Antibody Fv variants against the RecA-dependent nuclease Ref

An arginine on a loop beside a group of histidines marked this site on the target, the recombination enhancement RecA-dependent nuclease (Ref). All structures and outcomes here were computed predictions, untested by experiment.

Target sequence: MRKDEKEHIEKVVSLGCIVCSGWGIQDSPAEAHHIGNGTMGKKASNFEVIPLCPAHHRLGGYGVAVHAGRKAFESAYGTERELLEIVLEKINE

Starting Fv: VH: QVQLVQSGAEVKKPGSSVKVSCKASGYNFNYLIISWVRQAPGQGLEYLGVIVALTDITNYNEKFKGRVTITADKSTSTAYMELSSLRSEDTAVYYCARESILTTSASGVLPVWGQGTMVTVSS VL: DVVMTQSPLSLPVTLGQPASISCRSSQSLLDSDGNTVLYWFQQRPGQSPRRLIYEVSNRDSGVPDRFSGSGSGTDFTLKISRVEAEDVGVYYCMQSVQSPFTFGQGTKLEIK

Predicted complex (target, then binder):
């Protein structure tokens, strides 16, 4: 991983979970979730990451964790692209 | 390091409930993720569910969703697993296991386990 | 549910000889972040499980280097290069790509 990619991911993760903060929970520690274009086998960009807590990333159930069902997650919280736009704007403030 | 100490063995009758505790020490409990796994005598491991202590978000194995409840008490640094409507096939050792929300996601899955709690369901 | 299938279920081995345990998943364990979320656990007689390997091939701290993991997609292997007496126990693979997390049936390693 390149130095600029690592620095970007650290900035993103430092925001805390983007879903939790939309619900008024501040400082929920986050993991980097790589958003996809829905194509298996393509490399995810390290600049296209959103910060999700473990519950919203991988551990929550259907409709809560993105890994449990992307469409259901997006129905509940917004599309991965919409969330990425919010993240990129916050980093560039 | 994080230590997980579970409550003692229990003997229960069919149709009753059991609540097993898992006390964590050596780490900020709010940053713990507590999973529950059971093992029937002479059998393999079966995942029950998980709680993220910070948010109280839970996820249950659908096999147990109507009977299992996982909770966390931050003031005592203790997670609980309650299983209701007990049957003889629920006889097992119940384990809690944890990860920290501050570790990288995949490297943090279930590295620390409690000592186990034997629950025996018999008439 | 993702089904995890181990072979063999019983593995008698001579001290100092290699051992190999296979784990096969009913679907790919590659998650959307590019991680292959396959884990190995050891359960010694009378003890709680202990994680040995995370993400296919990464040894946990304190795990001897005679343990190694490999594989990709749906096919995974745990190898012990030279079995020692302390290695007796049951070995489980586990996936975390999808809830509920599921374990293989276990492989009981014994010294013959």
């Amino acid at each position: 991983m390149r130095k600029d990619e690592k620095e970007h991911i650290e900035k993103v993760v430092s925001l805390g979970c983007i879903v939790c903060s939309g619900w008024g929970i501040q400082d929920s520690p986050a993991e980097a979730h790589h958003i996809g274009n829905g194509t298996m086998g393509k490399k995810a960009s390290n600049f296209e990451v959103i910060p999700l807590c473990p519950a919203h990333h991988r551990l929550g159930g259907y409709g809560v964790a993105v890994h449990a069902g992307r469409k259901a997650f997006e129905s509940a919280y917004g599309t991965e692209r919409e969330l990425l736009e919010i993240v990129l704007e916050k980093i560039n403030e | 390091q994080v230590q997980l100490v579970q409550s003692g063995a229990e003997v229960k009758k069919p149709g009753s409930s059991v609540k097993v505790s898992c006390k964590a020490s050596g780490y900020n409990f709010n940053y713990l993720i507590i999973s529950w796994v059971r093992q029937a005598p002479g059998q393999g491991l079966e995942y029950l569910g998980v709680i993220v202590a910070l948010t109280d978000i839970t996820n249950y194995n659908e096999k147990f969703k109507g009977r299992v409840t996982i909770t966390a008490d931050k003031s005592t640094s203790t997670a609980y697993m309650e299983l209701s409507s007990l049957r003889s096939e629920d006889t097992a050792v119940y384990y809690c296991a944890r990860e920290s929300i501050l570790t990288t996601s995949a490297s943090g899955v279930l590295p620390v386990w409690g000592q186990g709690t034997m629950v025996t369901v018999s008439s | 549910d993702v089904v995890m299938t181990q072979s063999p279920l019983s593995l008698p081995v001579t001290l100092g000889q290699p051992a190999s345990i296979s784990c096969r998943s009913s679907q790919s364990l590659l998650d959307s972040d590019g991680n292959t979320v396959l884990y190995w656990f050891q359960q010694r007689p009378g003890q709680s499980p202990r994680r040995l390997i995370y993400e296919v091939s990464n040894r946990d701290s304190g795990v001897p280097d005679r343990f190694s993991g490999s594989g990709s997609g749906t096919d995974f292997t745990l190898k012990i290069s030279r079995v020692e007496a302390e290695d007796v126990g049951v070995y489980y693979c586990m996936q975390s790509v999808q809830s509920p997390f599921t374990f293989g049936q276990g492989t009981k390693l014994e010294i013959k």

Residues were numbered sequentially along each chain, not by an antibody scheme. In the starting design, the heavy chain reached that arginine, Arg58, and target residues including Pro29, Pro54, Ala55 and Leu59, while the light-chain CDR-L1 loop faced the histidines. Each step was built on and compared with the current lead, initially this design.

Step 1. The light-chain Asp31Leu + Asp33Asn mutant was predicted to bind far less avidly than the current lead and was dropped. Light-chain Asp31 had rested against target His67, while Asp33 had hydrogen-bonded to the target's His57, His67 and His34 backbone. The mutant could not be placed reliably. Both edits removed negative charge, which may have suited these histidines.

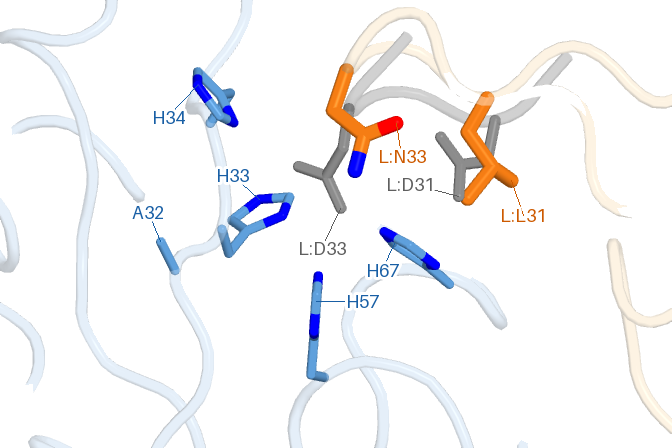
Light-chain Asp31Leu + Asp33Asn laid onto the earlier pose, with old side chains in gray, new ones in orange, and target His34, His57 and His67 in blue. The close-ups each come from a single predicted structure, whose polar contacts are dashed; only those that persist from model to model count as bonds in the text.

Step 2. The complex with heavy-chain Glu99Asp + light-chain Asp33Pro was modelled as far looser, and the current lead stayed. Heavy-chain Glu99 had formed a salt bridge with target Arg58, and aspartate kept the charge on a shorter side chain. Proline could supply none of the side-chain hydrogen bonds of light-chain Asp33 and may have distorted the loop. No dependable pose emerged to separate these effects.

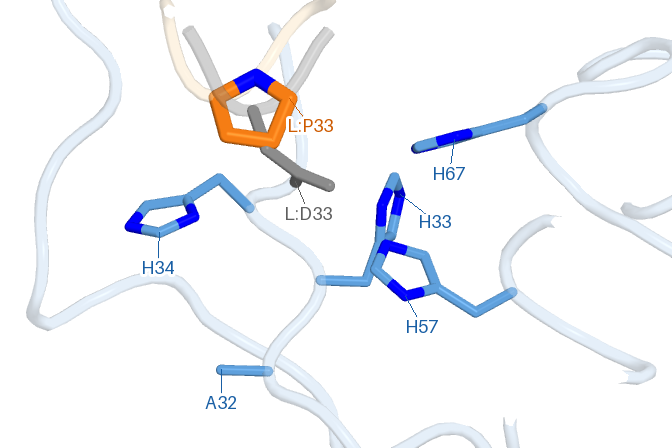
Light-chain Asp33Pro laid onto the earlier pose, beside target His34, His57 and His67.

Step 3. The binder bearing heavy-chain Ser105Arg + light-chain Asp33Gln was expected to engage the target far less tightly and was set aside. Its pose was uncertain. Heavy-chain Ser105 had lain against target Arg58, where a second arginine could be repelled, and glutamine offered the target histidines a longer, neutral group in place of a carboxylate. Either change could have been costly.

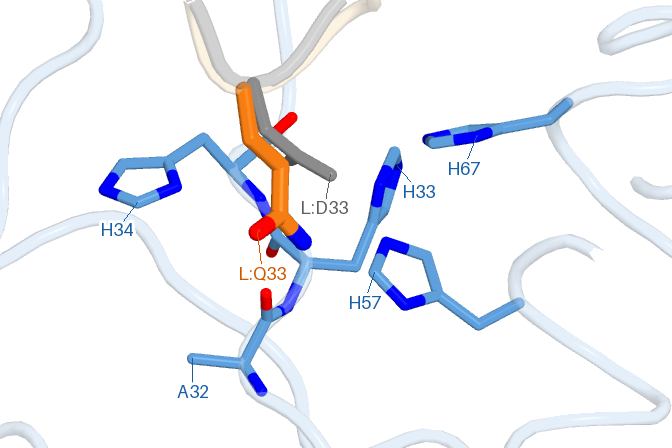
Light-chain Asp33Gln laid onto the earlier pose, near target His34, His57 and His67.

Step 4. The heavy-chain Leu54Ser + Leu102Thr variant's predicted affinity increased greatly, making it the current lead. The leucines had packed against target Ser28 and Pro29 respectively, whereas the serine only grazed Ser28 and the threonine Glu31. Heavy-chain Val50 took over from Ile33 at target Leu59, heavy-chain Thr103 reached target Val13, and heavy-chain Ser105 left target Arg58. A reseating of CDR-H3 may explain the gain, though neither edit was tested alone.

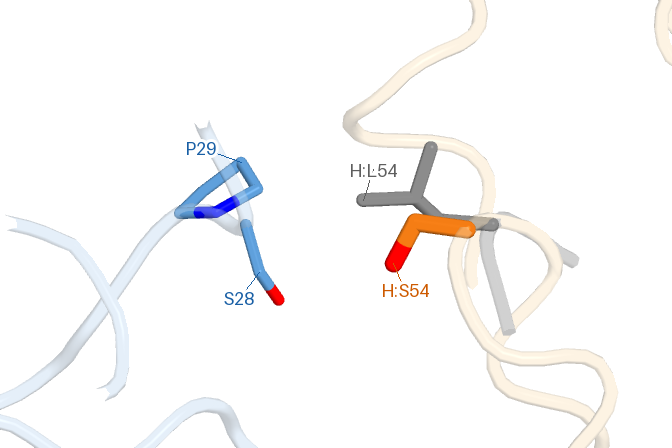
Heavy-chain Leu54Ser beside target Ser28 and Pro29.

Step 5. The heavy-chain Tyr31Lys + Glu99Ala mutant was predicted to bind much less avidly and was not kept. The tyrosine had covered target Pro29, and the glutamate had paired with target Arg58 while touching Leu59. No reliable pose was found. Removing the arginine's charge partner was a plausible cause, although the added lysine may have contributed.

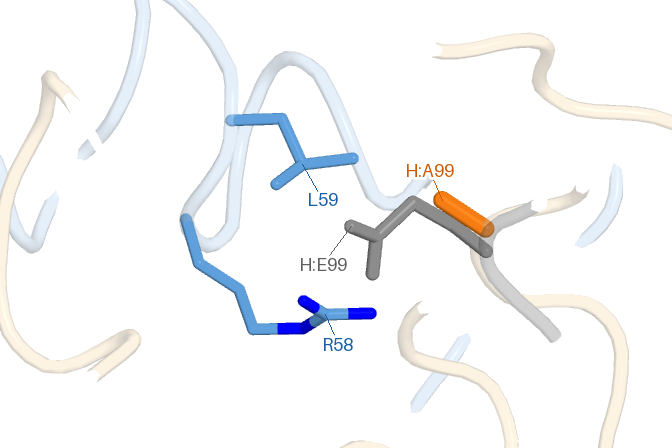
Heavy-chain Glu99Ala with target Arg58 and Leu59.

Step 6. The complex with heavy-chain Asn30Lys + light-chain Phe101Leu was computed to be tighter, and both edits were carried forward. The asparagine had only brushed target Asp27 and Pro29, while the longer lysine packed against both, perhaps helped by the aspartate's opposite charge. The light-chain leucine lost the phenylalanine's steady contact with target Leu59, so that contact appeared dispensable.

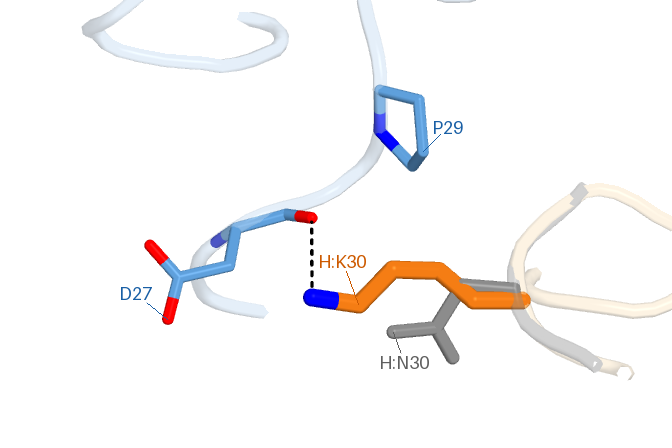
Heavy-chain Asn30Lys with target Asp27 and Pro29.

Step 7. The binder bearing heavy-chain Phe29Ser + Ile101Thr was expected to engage less tightly than the current lead and was dropped. The threonine kept the isoleucine's contacts with target Pro29 and Pro54 but lost Glu31. Heavy-chain position 29 had no lasting target contact before or after. A phenylalanine there commonly supports CDR-H1 from within, so its removal may have acted indirectly.

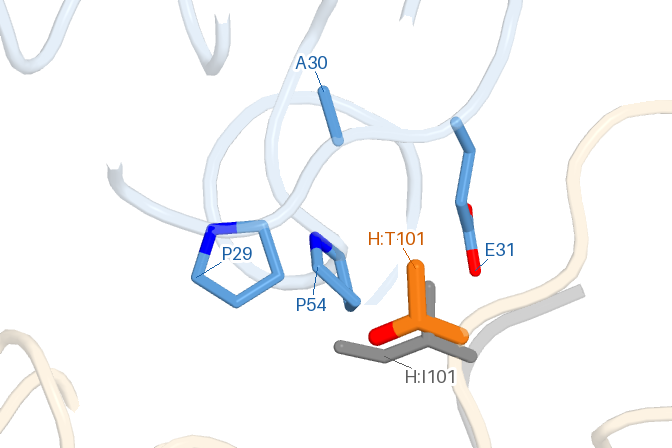
Heavy-chain Ile101Thr among target Pro29, Ala30, Glu31 and Pro54.

Step 8. The heavy-chain Asn59Gln + Glu99Ile variant's computed affinity decreased, leaving the current lead in place. The asparagine's hydrogen bond to the target Leu59 backbone and the glutamate's salt bridge to target Arg58 both disappeared. The binder adopted a different pose, with the glutamine on target Trp23 and the isoleucine on target Gly24. One or both polar links had probably helped set its orientation.

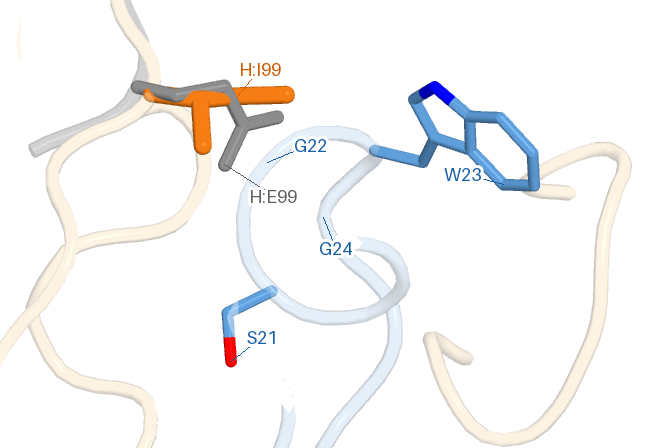
Heavy-chain Glu99Ile near target Trp23 and Gly24, with the old binder laid onto the new pose.

Step 9. The heavy-chain Thr55Asp + light-chain Asp33Gly mutant was predicted to bind far less avidly and was discarded. Light-chain Asp33 had hydrogen-bonded to target His34, His57 and His67, whereas glycine scarcely reached His34. Heavy-chain position 55 kept the same faint contacts, and heavy-chain Ile101 lost target Glu31. The missing histidine network was the likeliest explanation, though a cost from the new charge could not be excluded.

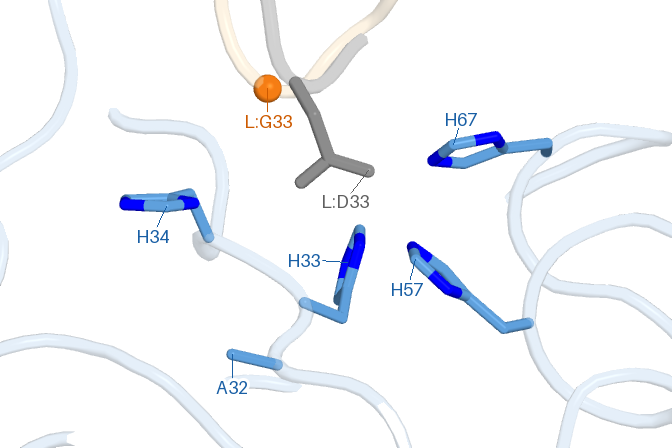
Light-chain Asp33Gly facing target His34, His57 and His67.

Step 10. The complex with heavy-chain Ile57Tyr + Thr104Val was modelled as looser, and neither edit was kept. The tyrosine retained target Ala55 and Val64, added Gly60 and hydrogen-bonded to the Gly61 backbone. The valine touched target Ile9 as the threonine had, while heavy-chain Val52 lost target Leu59. The added contacts did not translate into a gain, possibly because the larger ring disturbed neighbouring packing.

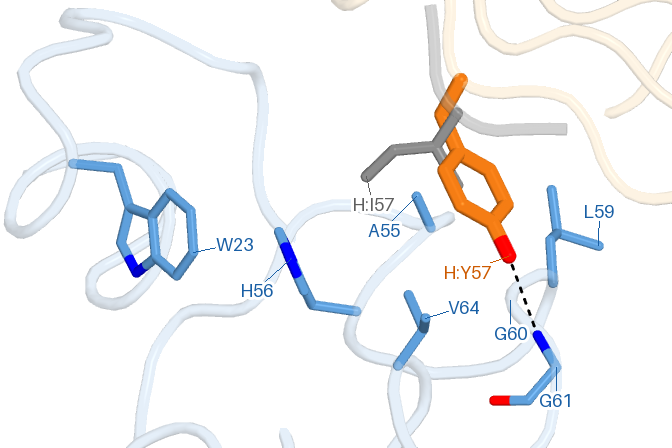
Heavy-chain Ile57Tyr with target Ala55, Gly60, Gly61 and Val64.

Step 11. The binder bearing heavy-chain Thr55Trp + Thr103Trp was expected to engage far less tightly and was dropped. Heavy-chain Trp55 pressed on target Cys20, Ile25 and Ser28, a surface the threonine had only skimmed. Heavy-chain Trp103 kept target Val13 and the backbone hydrogen bond with Ala32, adding Ile9 and Glu10. However, heavy-chain Ile101 lost target Glu31 and heavy-chain Thr104 lost target Ile9, suggesting that the added bulk displaced them.

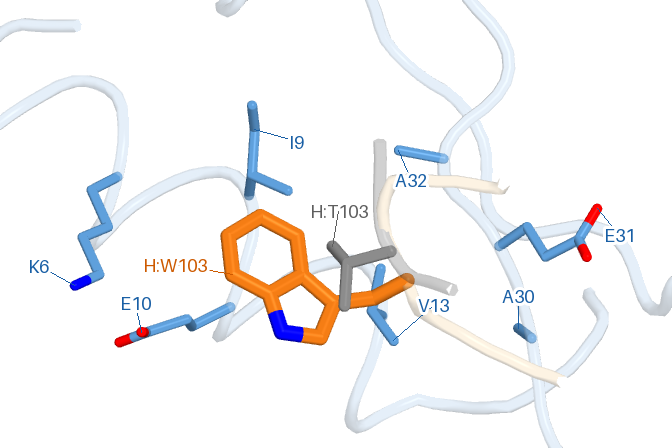
Heavy-chain Thr103Trp with target Ile9, Glu10, Val13 and Ala32.

Step 12. The heavy-chain Tyr31Asp + Ser54Leu variant's predicted affinity increased, and it became the current lead. The restored leucine packed against target Ile25 and Ser28, where serine had made only glancing contact with Ser28. The aspartate gave up most of the tyrosine's contact with target Pro29, and heavy-chain Val52 left target Leu59. Hydrophobic packing by the leucine may have outweighed these losses, but the edits were not separated.

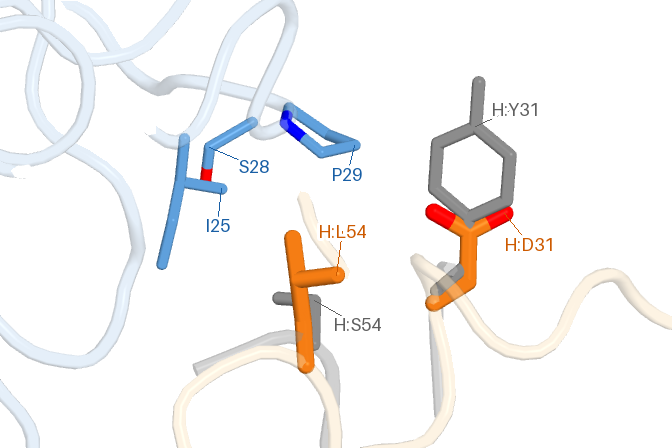
Heavy-chain Tyr31Asp + Ser54Leu with target Ile25, Ser28 and Pro29.

Step 13. The heavy-chain Ile57Leu + Asn59Leu mutant was predicted to bind much less avidly and was set aside. Heavy-chain Leu57 kept target Ala55 and Val64 and added Gly60. Heavy-chain Leu59 touched target Gly61 but could not reproduce the asparagine's hydrogen bond to the target Leu59 backbone. Losing that polar link probably contributed, despite a new hydrogen bond from light-chain Asp33 to target His33.

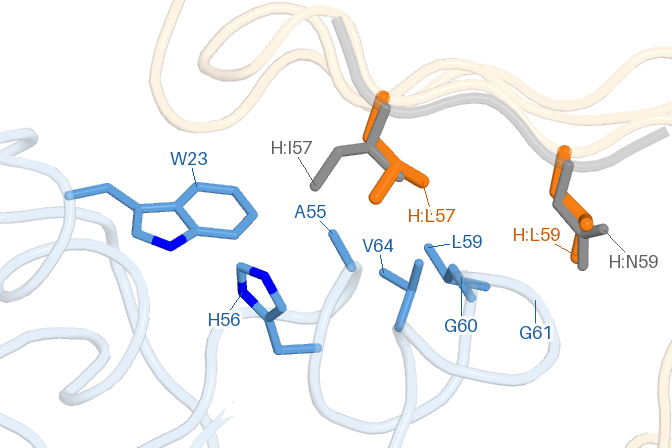
Heavy-chain Ile57Leu + Asn59Leu with target Ala55, Leu59, Gly60, Gly61 and Val64.

Step 14. The complex with heavy-chain Ile33Leu + Ile57Trp was computed to be far looser, so the current lead stayed. The leucine still met target Pro54, while the tryptophan kept target Ala55 but traded Val64 for Leu59 and Gly60. Heavy-chain Lys30, Val52 and Leu54 lost target Pro29, Ala55 and Ser28 respectively, although light-chain Asp33 gained a hydrogen bond to target His33. The large ring may have levered the heavy-chain loops away.

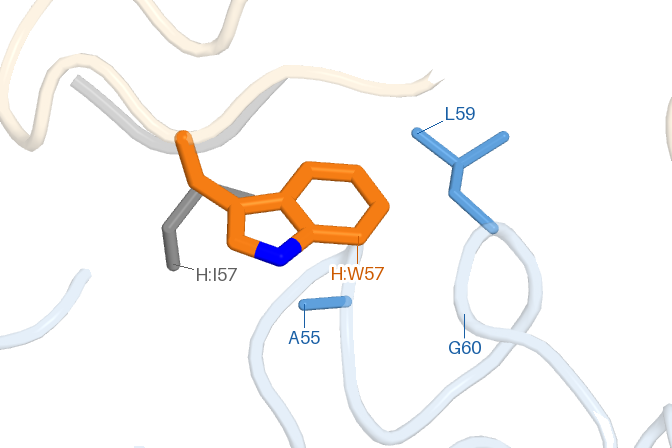
Heavy-chain Ile57Trp with target Ala55, Leu59 and Gly60, the old binder laid onto the new pose.

Step 15. The binder bearing heavy-chain Ile101Thr + light-chain Ser32Asp was expected to engage about as tightly as the current lead, which was retained. The threonine held target Pro29, Glu31 and Pro54 and added Ala30. The aspartate lay against target His67 without the serine's hydrogen bond. This apparent tolerance of Ile101Thr pointed toward Phe29Ser as the liability in step 7, though the backgrounds differed.

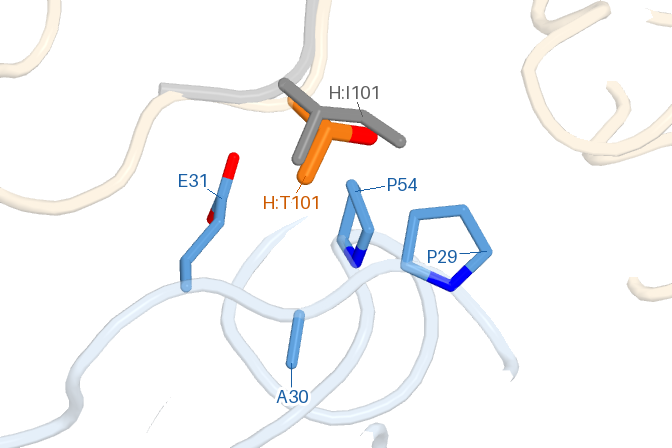
Heavy-chain Ile101Thr beside target Pro29, Ala30, Glu31 and Pro54.

Step 16. The heavy-chain Ile57Leu + Val109Glu variant's computed affinity decreased, and it was dropped. Leucine met target Ala55 and Val64 as isoleucine had, and glutamate formed a salt bridge with target Arg58, which valine had hardly reached. These contacts did not explain the decline. The altered branching, or a second acid near heavy-chain Glu99, may have carried a cost.

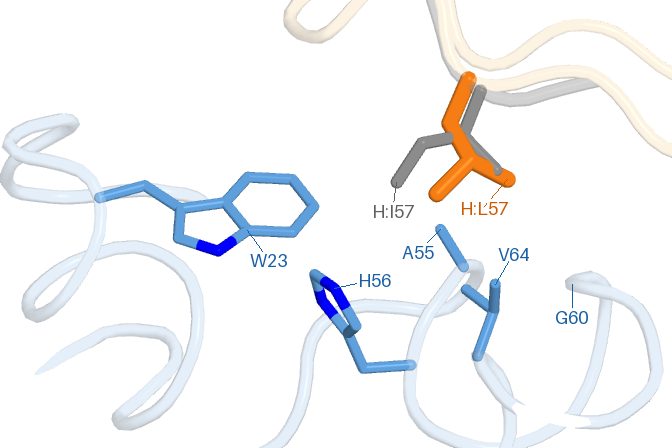
Heavy-chain Ile57Leu with target Ala55, Gly60 and Val64.

Step 17. The heavy-chain Glu99Asp + Ile101Thr mutant was predicted to bind much as the current lead did and was not adopted. Aspartate preserved the salt bridge to target Arg58 and the contact with Leu59, while threonine again added target Ala30 to the isoleucine's contacts. The shorter acid seemed sufficient, which suggested that light-chain Asp33Pro had been the main problem in step 2.

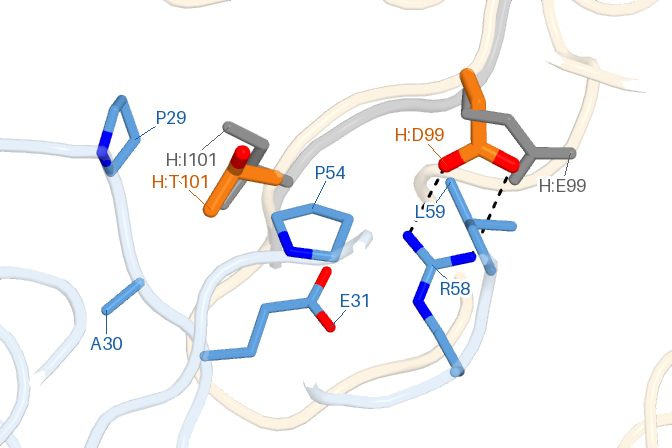
Heavy-chain Glu99Asp + Ile101Thr with target Pro29, Glu31, Pro54, Arg58 and Leu59.

Step 18. The complex with heavy-chain Lys30His + light-chain Ser32Leu was modelled as about equally tight, and the current lead stood. Histidine rested on target Pro29 as lysine had. Leucine replaced the serine's hydrogen bond to target His67 with packing against target His33, His67 and Arg70, perhaps an even exchange.

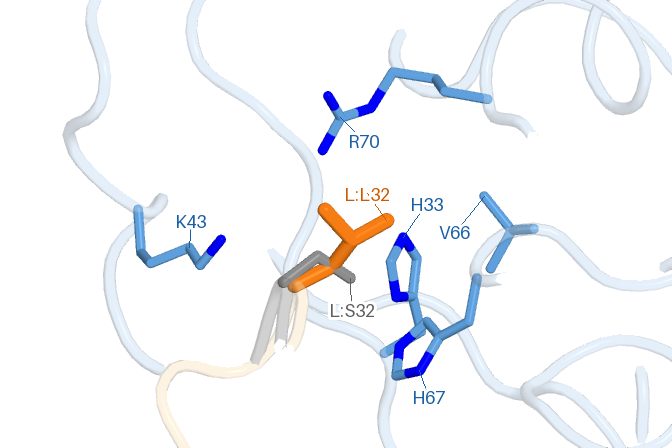
Light-chain Ser32Leu with target His33, His67 and Arg70.

The best design overall came from step 12 and was predicted, with a confidently modelled interface, to bind far better than the start. It carried heavy-chain Asn30Lys + Tyr31Asp + Leu102Thr and light-chain Phe101Leu, with heavy-chain position 54 back at leucine.

Final Fv: VH: QVQLVQSGAEVKKPGSSVKVSCKASGYNFKDLIISWVRQAPGQGLEYLGVIVALTDITNYNEKFKGRVTITADKSTSTAYMELSSLRSEDTAVYYCARESITTTSASGVLPVWGQGTMVTVSS VL: DVVMTQSPLSLPVTLGQPASISCRSSQSLLDSDGNTVLYWFQQRPGQSPRRLIYEVSNRDSGVPDRFSGSGSGTDFTLKISRVEAEDVGVYYCMQSVQSPLTFGQGTKLEIK

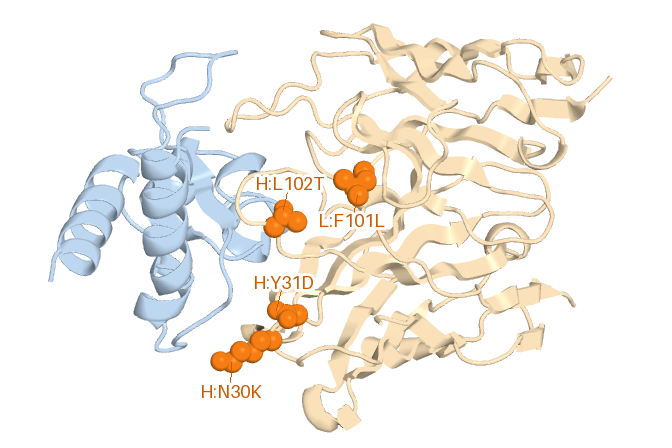
The whole final complex, with the target in pale blue, the binder in pale orange and side chains that differ from the start as orange spheres.

Because edits came in pairs, the preferences of single positions remained inferences. The predictions chiefly favored three polar anchors: light-chain Asp33 among target His34, His57 and His67, an acid of either length at heavy-chain 99 opposite target Arg58, and heavy-chain Asn59 on the target Leu59 backbone.

Around these, they favored medium-sized aliphatic side chains, with heavy-chain Leu54 on target Ile25 and Ser28 and heavy-chain Ile57 on target Ala55 and Val64. Heavy-chain 101 accepted isoleucine or threonine against target Pro29 and Pro54. Compact threonines suited heavy-chain 102 to 104, a stretch whose backbone hydrogen-bonded to target Glu31 and Ala32 and which packed against target Ile9 and Val13. Heavy-chain 30 took lysine or histidine, and light-chain 32 tolerated varied chemistry.

The predictions argued against removing an anchor, replacing heavy-chain Phe29 with serine, or placing large aromatic rings at heavy-chain 55, 57 or 103. Extra contacts alone did not ensure tighter predicted binding, particularly when neighbouring residues lost theirs.